# Editing a minibinder against Brucella abortus ribonuclease 3

The target is the RNase III domain of ribonuclease 3 from Brucella abortus, a member of an enzyme family that cleaves double-stranded RNA. The site is a mostly helical surface, with hydrophobic side chains alongside charged residues and loops.

Target sequence: ASILEERTGHRFLNLKRLERALTHSSVQAPARANYERLEFLGDRVLGLTVAEMLFEAFPEASEGELSVRLNALVNAETCAAIADEIGLADLIHTGSDIKSLNDKRLLNVRADVVEALIATIYLDGG

The starting binder, 79 residues with three helices: GLEEKEKKYKKKFEKNIKEIIKAFKEAKKKKGGRKEMKKMGREYLAKLDEAKSEVEAEYLLYAFLFIVLAYIVLTFSPH

A model of the two together, with the target as the first chain:
Amino acid sequence: ASILEERTGHRFLNLKRLERALTHSSVQAPARANYERLEFLGDRVLGLTVAEMLFEAFPEASEGELSVRLNALVNAETCAAIADEIGLADLIHTGSDIKSLNDKRLLNVRADVVEALIATIYLDGG
Amino acid sequence: GLEEKEKKYKKKFEKNIKEIIKAFKEAKKKKGGRKEMKKMGREYLAKLDEAKSEVEAEYLLYAFLFIVLAYIVLTFSPH
Repeated sequence: ASILEERTGHRFLNLKRLERALTHSSVQAPARANYERLEFLGDRVLGLTVAEMLFEAFPEASEGELSVRLNALVNAETCAAIADEIGLADLIHTGSDIKSLNDKRLLNVRADVVEALIATIYLDGG
Repeated sequence: GLEEKEKKYKKKFEKNIKEIIKAFKEAKKKKGGRKEMKKMGREYLAKLDEAKSEVEAEYLLYAFLFIVLAYIVLTFSPH
């Protein structure tokens, strides 16, 4: 928890929720004790945040142009890269079977956890 | 070549990250700080729109997403 607080600058108020955000569905755990619901919410928080910045930065762009830019900015590759840079990948709880998966599936897990983490920050504010 | 370009933009990226962290720390100290971080995000969107190589765009995108994360913390973190 302390390394994440240093890297993000955010003090996590609900440690059980943080643990869920860091837990892939491959871990055998009680139902809904993984990041999936948090990832759903975090995806929207991230998307809204970036969409607002795009809206303000490009007042002459059409809706279609904004959508293309949004999709290019918020994708699994970029989110996974963020996870790697802040050291999040080493903190993710996965089942033993997932470590035999190819890099593409591990990329998606890293990306999903970034979105789930965003959701925990959002919910702490709220 | 490509390796030389990558070293150049990686060095720029590291400088940009230090500037982002500095801006984030200053933004936490004042109530208008999140607005300044948001402005930095918009500035990076303009840089991305004008990027001339994939290497430049990749590093600008990473820096942009760090700005977005910092902004989310400033906006939603209780502190």

None of these binders has been made or assayed; all structures and outcomes are computed. Each candidate is built from the parent sequence, meaning the best design so far, and compared with it.

## Candidate 1: R42I

R42I is predicted to leave the stability of the complex about unchanged. Arg42, on the binder's second helix, forms a salt bridge with target Glu56. Isoleucine gives that up and rests against target Met53 and Ala57, so nonpolar contact may offset the lost charge pair. The edit is not kept.

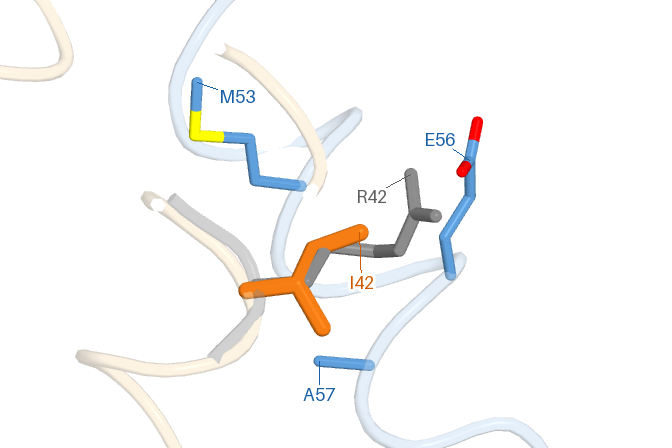
R42I near target Met53, Glu56 and Ala57, with the old side chain gray, the new one orange and target residues blue. Here and below, any dashes link polar atoms that lie close in one sampled model; the text goes by what most predictions agree on, which may be fewer bonds.

## Candidate 2: R42Y/L61N

For R42Y/L61N, the prediction is a gain of affinity. Binder Tyr42 replaces the salt bridge to target Glu56 with a hydrogen bond and lies against Met53. On the third helix, binder Asn61 still touches target Leu73 and adds hydrogen bonds to its backbone and to Asn75. Both new side chains combine packing with polar contact, but neither can be credited alone. Both enter the parent sequence.

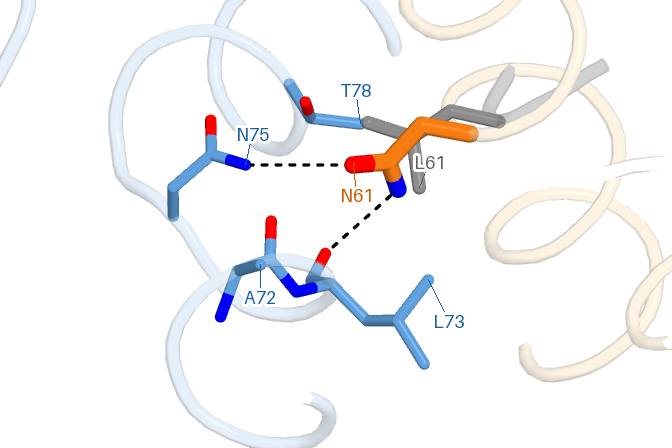
L61N with target Ala72, Leu73, Asn75 and Thr78.

## Candidate 3: F13Y/H79N

With F13Y/H79N, the binder is expected to grip the target better. Phe13, on its first helix, has no consistent target partner, whereas tyrosine, with its added hydroxyl, hydrogen-bonds to target Glu85. At the binder's tail, His79 only grazes target Arg11, while asparagine hydrogen-bonds to that residue's backbone. Either new bond could contribute, and both edits carry forward.

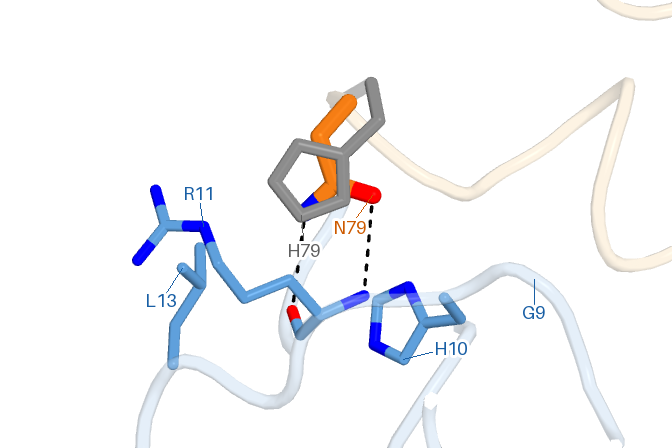
H79N beside target Gly9, His10, Arg11 and Leu13.

## Candidate 4: Y13F

The reversion Y13F is predicted to perform like the parent sequence. Removing the hydroxyl removes the hydrogen bond to target Glu85, which suggests that this bond alone does not account for the preceding gain. The binder keeps Tyr13.

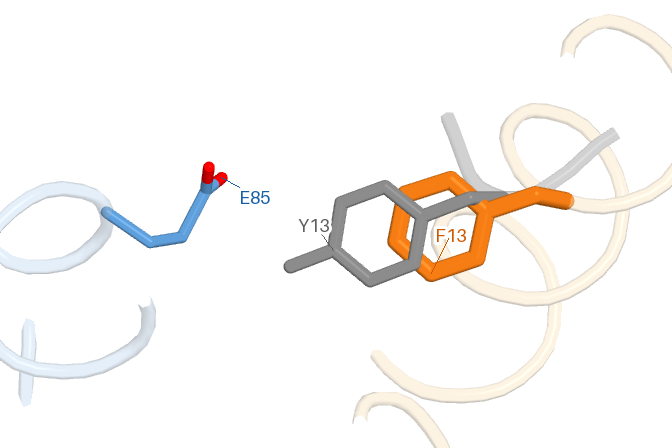
Y13F beside target Glu85.

## Candidate 5: N61T

N61T slightly stabilizes the modelled complex. In the current parent sequence, Asn61 hydrogen-bonds to target Thr78 and the backbone of Ala72. Threonine loses those bonds and sits against target Leu73 and Thr78, while binder Leu65 gains contact with target Cys79. A compact, branched side chain may fit here a little more comfortably. The edit is kept.

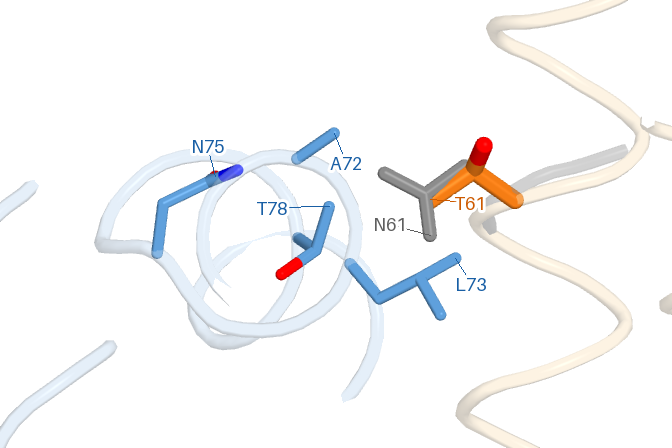
N61T among target Ala72, Leu73, Asn75 and Thr78.

## Candidate 6: P78N

For P78N, predicted affinity is essentially unchanged. Pro78 in the binder's tail leans on target Asp124, and asparagine hydrogen-bonds to that residue's backbone instead. Several contacts with target Met53 disappear elsewhere, possibly cancelling any benefit. Proline stays.

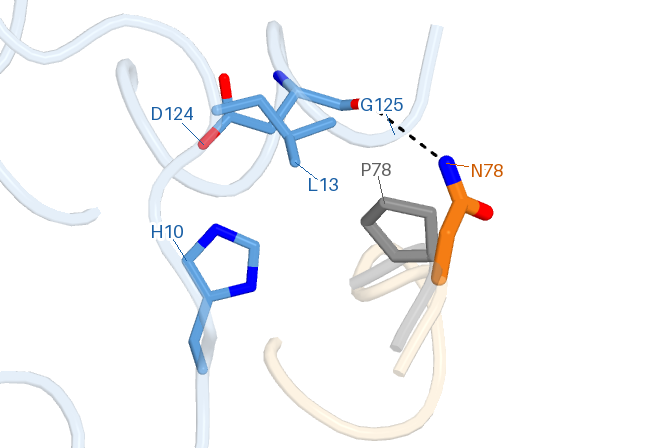
P78N with target His10, Leu13, Asp124 and Gly125.

## Candidate 7: L65Y/F76Q

With L65Y/F76Q, the binder's predicted grip is far worse. On its third helix, Leu65 nestles against target Thr78, Cys79 and Ile82, and Phe76 against target Ile121 and Tyr122. The replacements keep those neighbours, with tyrosine also reaching target Leu46 and glutamine bonding to the backbone of Gly125.

Added contacts need not mean a better fit. Tyrosine may crowd a leucine-sized space, and glutamine may be a poor substitute for a ring on a hydrophobic surface. The two effects cannot be separated, and both edits are dropped.

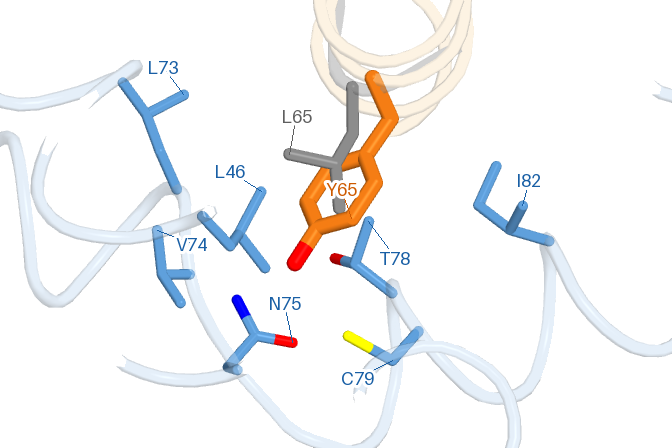
L65Y among target Leu46, Thr78, Cys79 and Ile82.

## Candidate 8: I17K

I17K yields a binder computed to match the parent sequence. On the first helix, Ile17 touches target Glu85, and lysine turns this into a salt bridge. Binder Glu14 also comes close to that glutamate, so repulsion may offset the attraction. The edit is set aside.

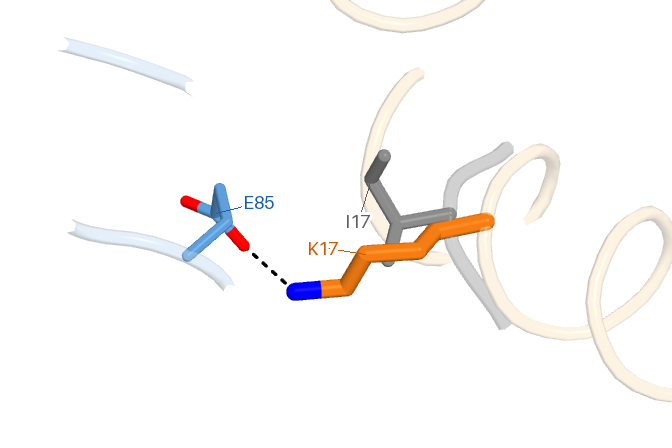
I17K beside target Glu85.

## Candidate 9: N79H

The reversion N79H leaves the modelled complex about as stable as before. Binder Asn79 now only brushes target Gly9, His10 and Arg11, while histidine rests on Arg11. Thus neither half of F13Y/H79N seems essential when undone singly. Asparagine remains.

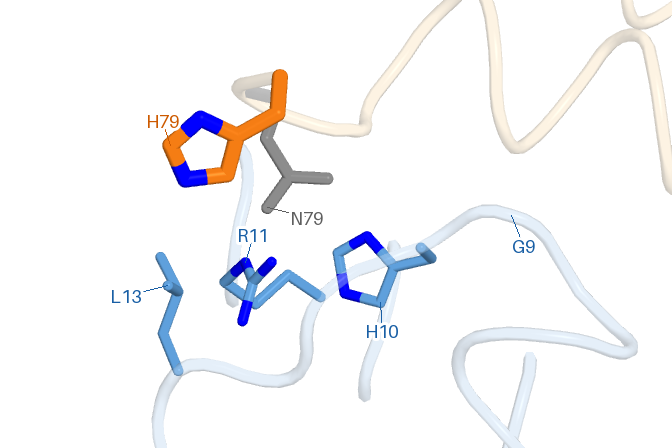
N79H with target Gly9, His10, Arg11 and Leu13.

## Candidate 10: Y42R/T61I

For Y42R/T61I, the prediction is no appreciable change in affinity. Binder Arg42 recovers its salt bridge with target Glu56 but lacks tyrosine's contact with Met53. Binder Ile61 meets target Leu73 and Thr78 as threonine does, hinting that their shared branching near the backbone matters more than the hydroxyl. Neither edit is kept.

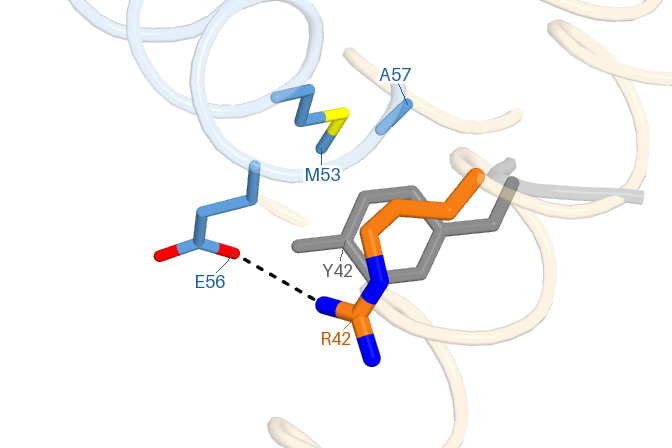
Y42R near target Met53, Glu56 and Ala57.

## Candidate 11: Y62I

With Y62I, the binder is expected to hold the target about equally well. Tyr62 on its third helix covers target Thr78 and Ala81, whereas isoleucine reaches only Ala81. The ring appears dispensable, but the parent sequence stands.

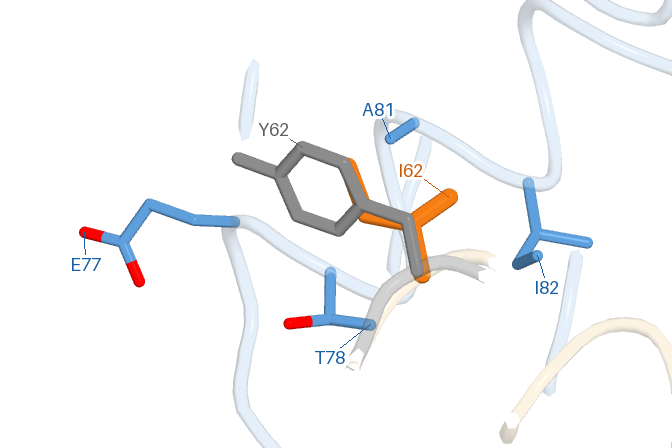
Y62I with target Glu77, Thr78, Ala81 and Ile82.

## Candidate 12: T61I/Y62K

T61I/Y62K is predicted to perform on a par with the parent sequence. Binder Ile61 preserves contact with target Leu73 and Thr78, while binder Lys62 keeps target Ala81 and loses Thr78. Tolerance of a charge suggests that position 62 is partly exposed to solvent. Neither edit carries forward.

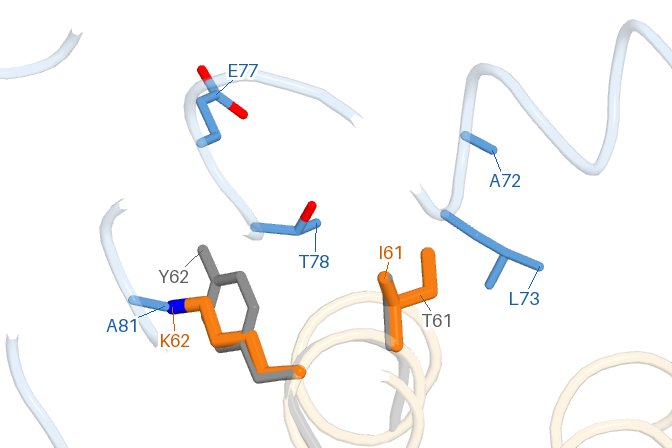
T61I/Y62K near target Leu73, Glu77, Thr78 and Ala81.

## Candidate 13: Y42I/P78N

Y42I/P78N makes little difference to the computed stability of the complex. Binder Ile42 touches target Glu56 and Ala57 without tyrosine's hydrogen bond, and binder Asn78 again bonds to the backbone of target Asp124. This agrees with the earlier tolerance of each residue. Neither is adopted.

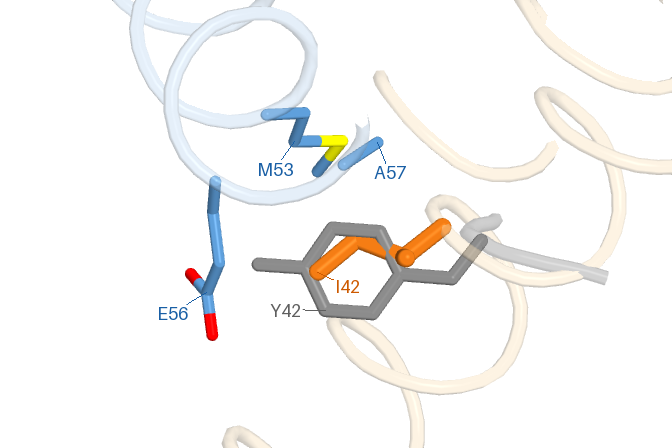
Y42I beside target Met53, Glu56 and Ala57.

## Candidate 14: L45M/F76T

For L45M/F76T, the prediction is a large loss of affinity. Leu45, on the binder's second helix, fits against target Met53, Leu54 and Phe58, and methionine loses Phe58. Binder Thr76 retains target Ile121 but loses Tyr122.

Each edit gives up an aromatic partner, so poorer hydrophobic packing is a plausible cause. Binder Phe76 is also replaced in L65Y/F76Q, which casts suspicion on its loss without isolating it. Both edits are discarded.

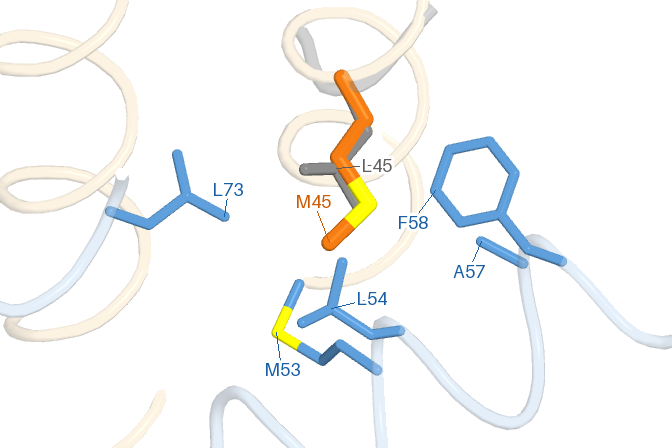
L45M among target Met53, Leu54, Ala57, Phe58 and Leu73.

## Candidate 15: D49Y

With D49Y, the modelled grip is about the same. Asp49, on the binder's second helix, touches target Phe58 and forms a salt bridge with Arg69. Tyrosine lies against both, and its broad ring may compensate for the missing charge. Aspartate stays.

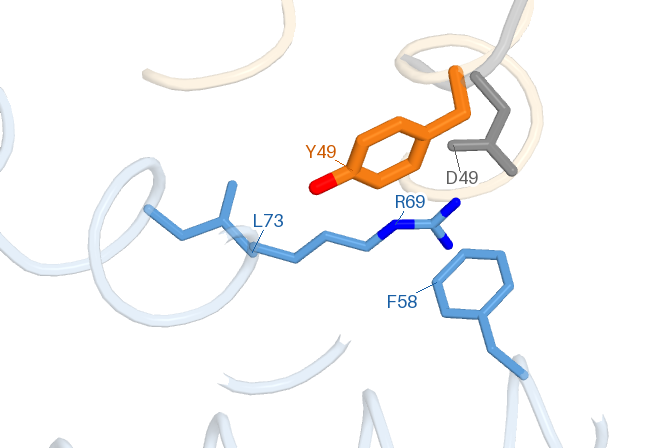
D49Y with target Phe58, Arg69 and Leu73.

## Candidate 16: V68I

The V68I binder is predicted to do as well as the parent sequence. Val68 on its third helix contacts target Val50 and Met53. Isoleucine adds a carbon but finds the same partners, apparently preserving the hydrophobic fit. It is not kept.

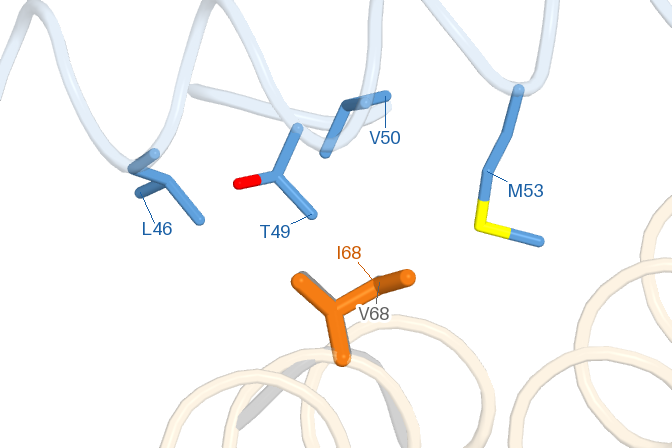
V68I among target Leu46, Thr49, Val50 and Met53.

## Candidate 17: V68M

V68M leaves the predicted stability of the complex much as it is. Methionine keeps valine's partners and extends to target Thr49, while binder Tyr71 loses target Met53. There seems to be room for a longer nonpolar side chain, but no reward. Valine remains.

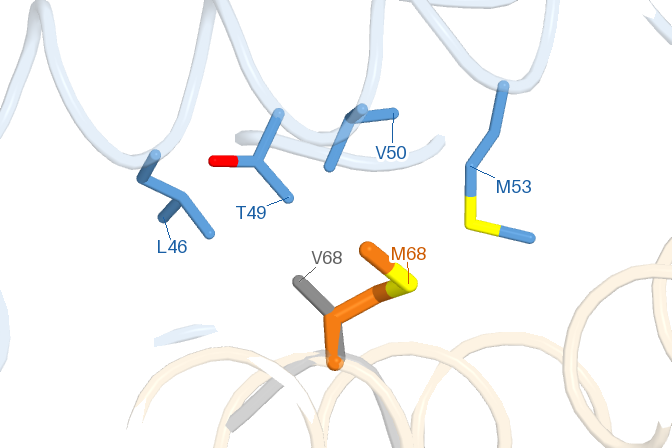
V68M among target Leu46, Thr49, Val50 and Met53.

## Candidate 18: P78K

For P78K, computed affinity holds roughly steady. Lysine gives up proline's contact with target Asp124 and only skims Gly125. Together with P78N, this suggests that the tail position makes few demands on its side chain. The edit is not adopted.

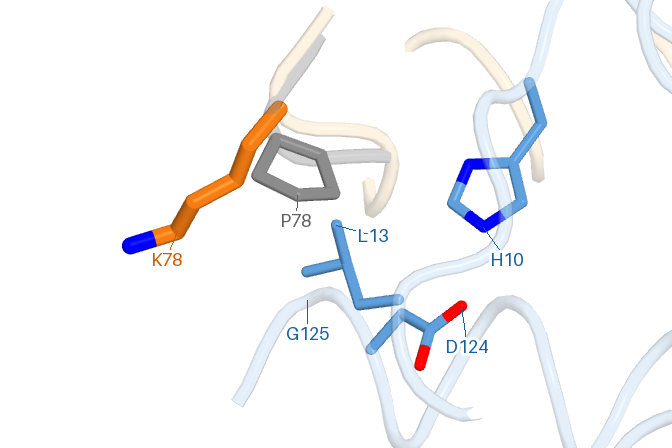
P78K near target His10, Leu13, Asp124 and Gly125.

## The resulting design

The best design overall is candidate 5, which carries F13Y/R42Y/L61T/H79N relative to the start and is predicted to bind far better than it.

Final sequence: GLEEKEKKYKKKYEKNIKEIIKAFKEAKKKKGGRKEMKKMGYEYLAKLDEAKSEVEAEYLTYAFLFIVLAYIVLTFSPN

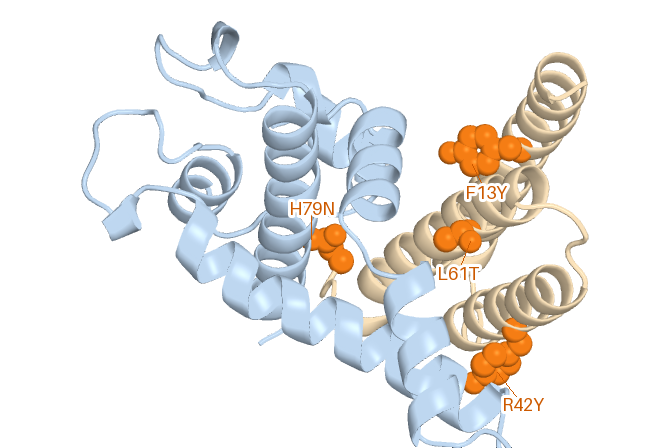
The whole final complex, with the target pale blue, the binder pale orange and side chains that differ from the start as orange spheres.

## What this target wants from a binder

The predictions favor a hydrophobic face built from the binder's second and third helices. Binder Leu45, Phe64 and Val68 surround target Met53, binder Leu65 meets target Cys79 and Ile82, and binder Ile72 and Phe76 cover target Ile118, Ile121 and Tyr122 between them. Position 68 accepts valine, isoleucine or methionine; the roles of positions 64 and 72 are inferred from contacts alone.

At binder position 61, threonine is slightly favored over asparagine, and isoleucine appears comparable in paired edits. Binder positions 13, 17, 42, 49, 62, 78 and 79 tolerate the alternatives tried, and an extra hydrogen bond or salt bridge there does not reliably improve predicted binding.

The changes to avoid are L65Y/F76Q and L45M/F76T, which alter the shape and polarity of the hydrophobic face. Although no single edit can be blamed, the predictions favor keeping leucine at binder positions 45 and 65 and phenylalanine at 76.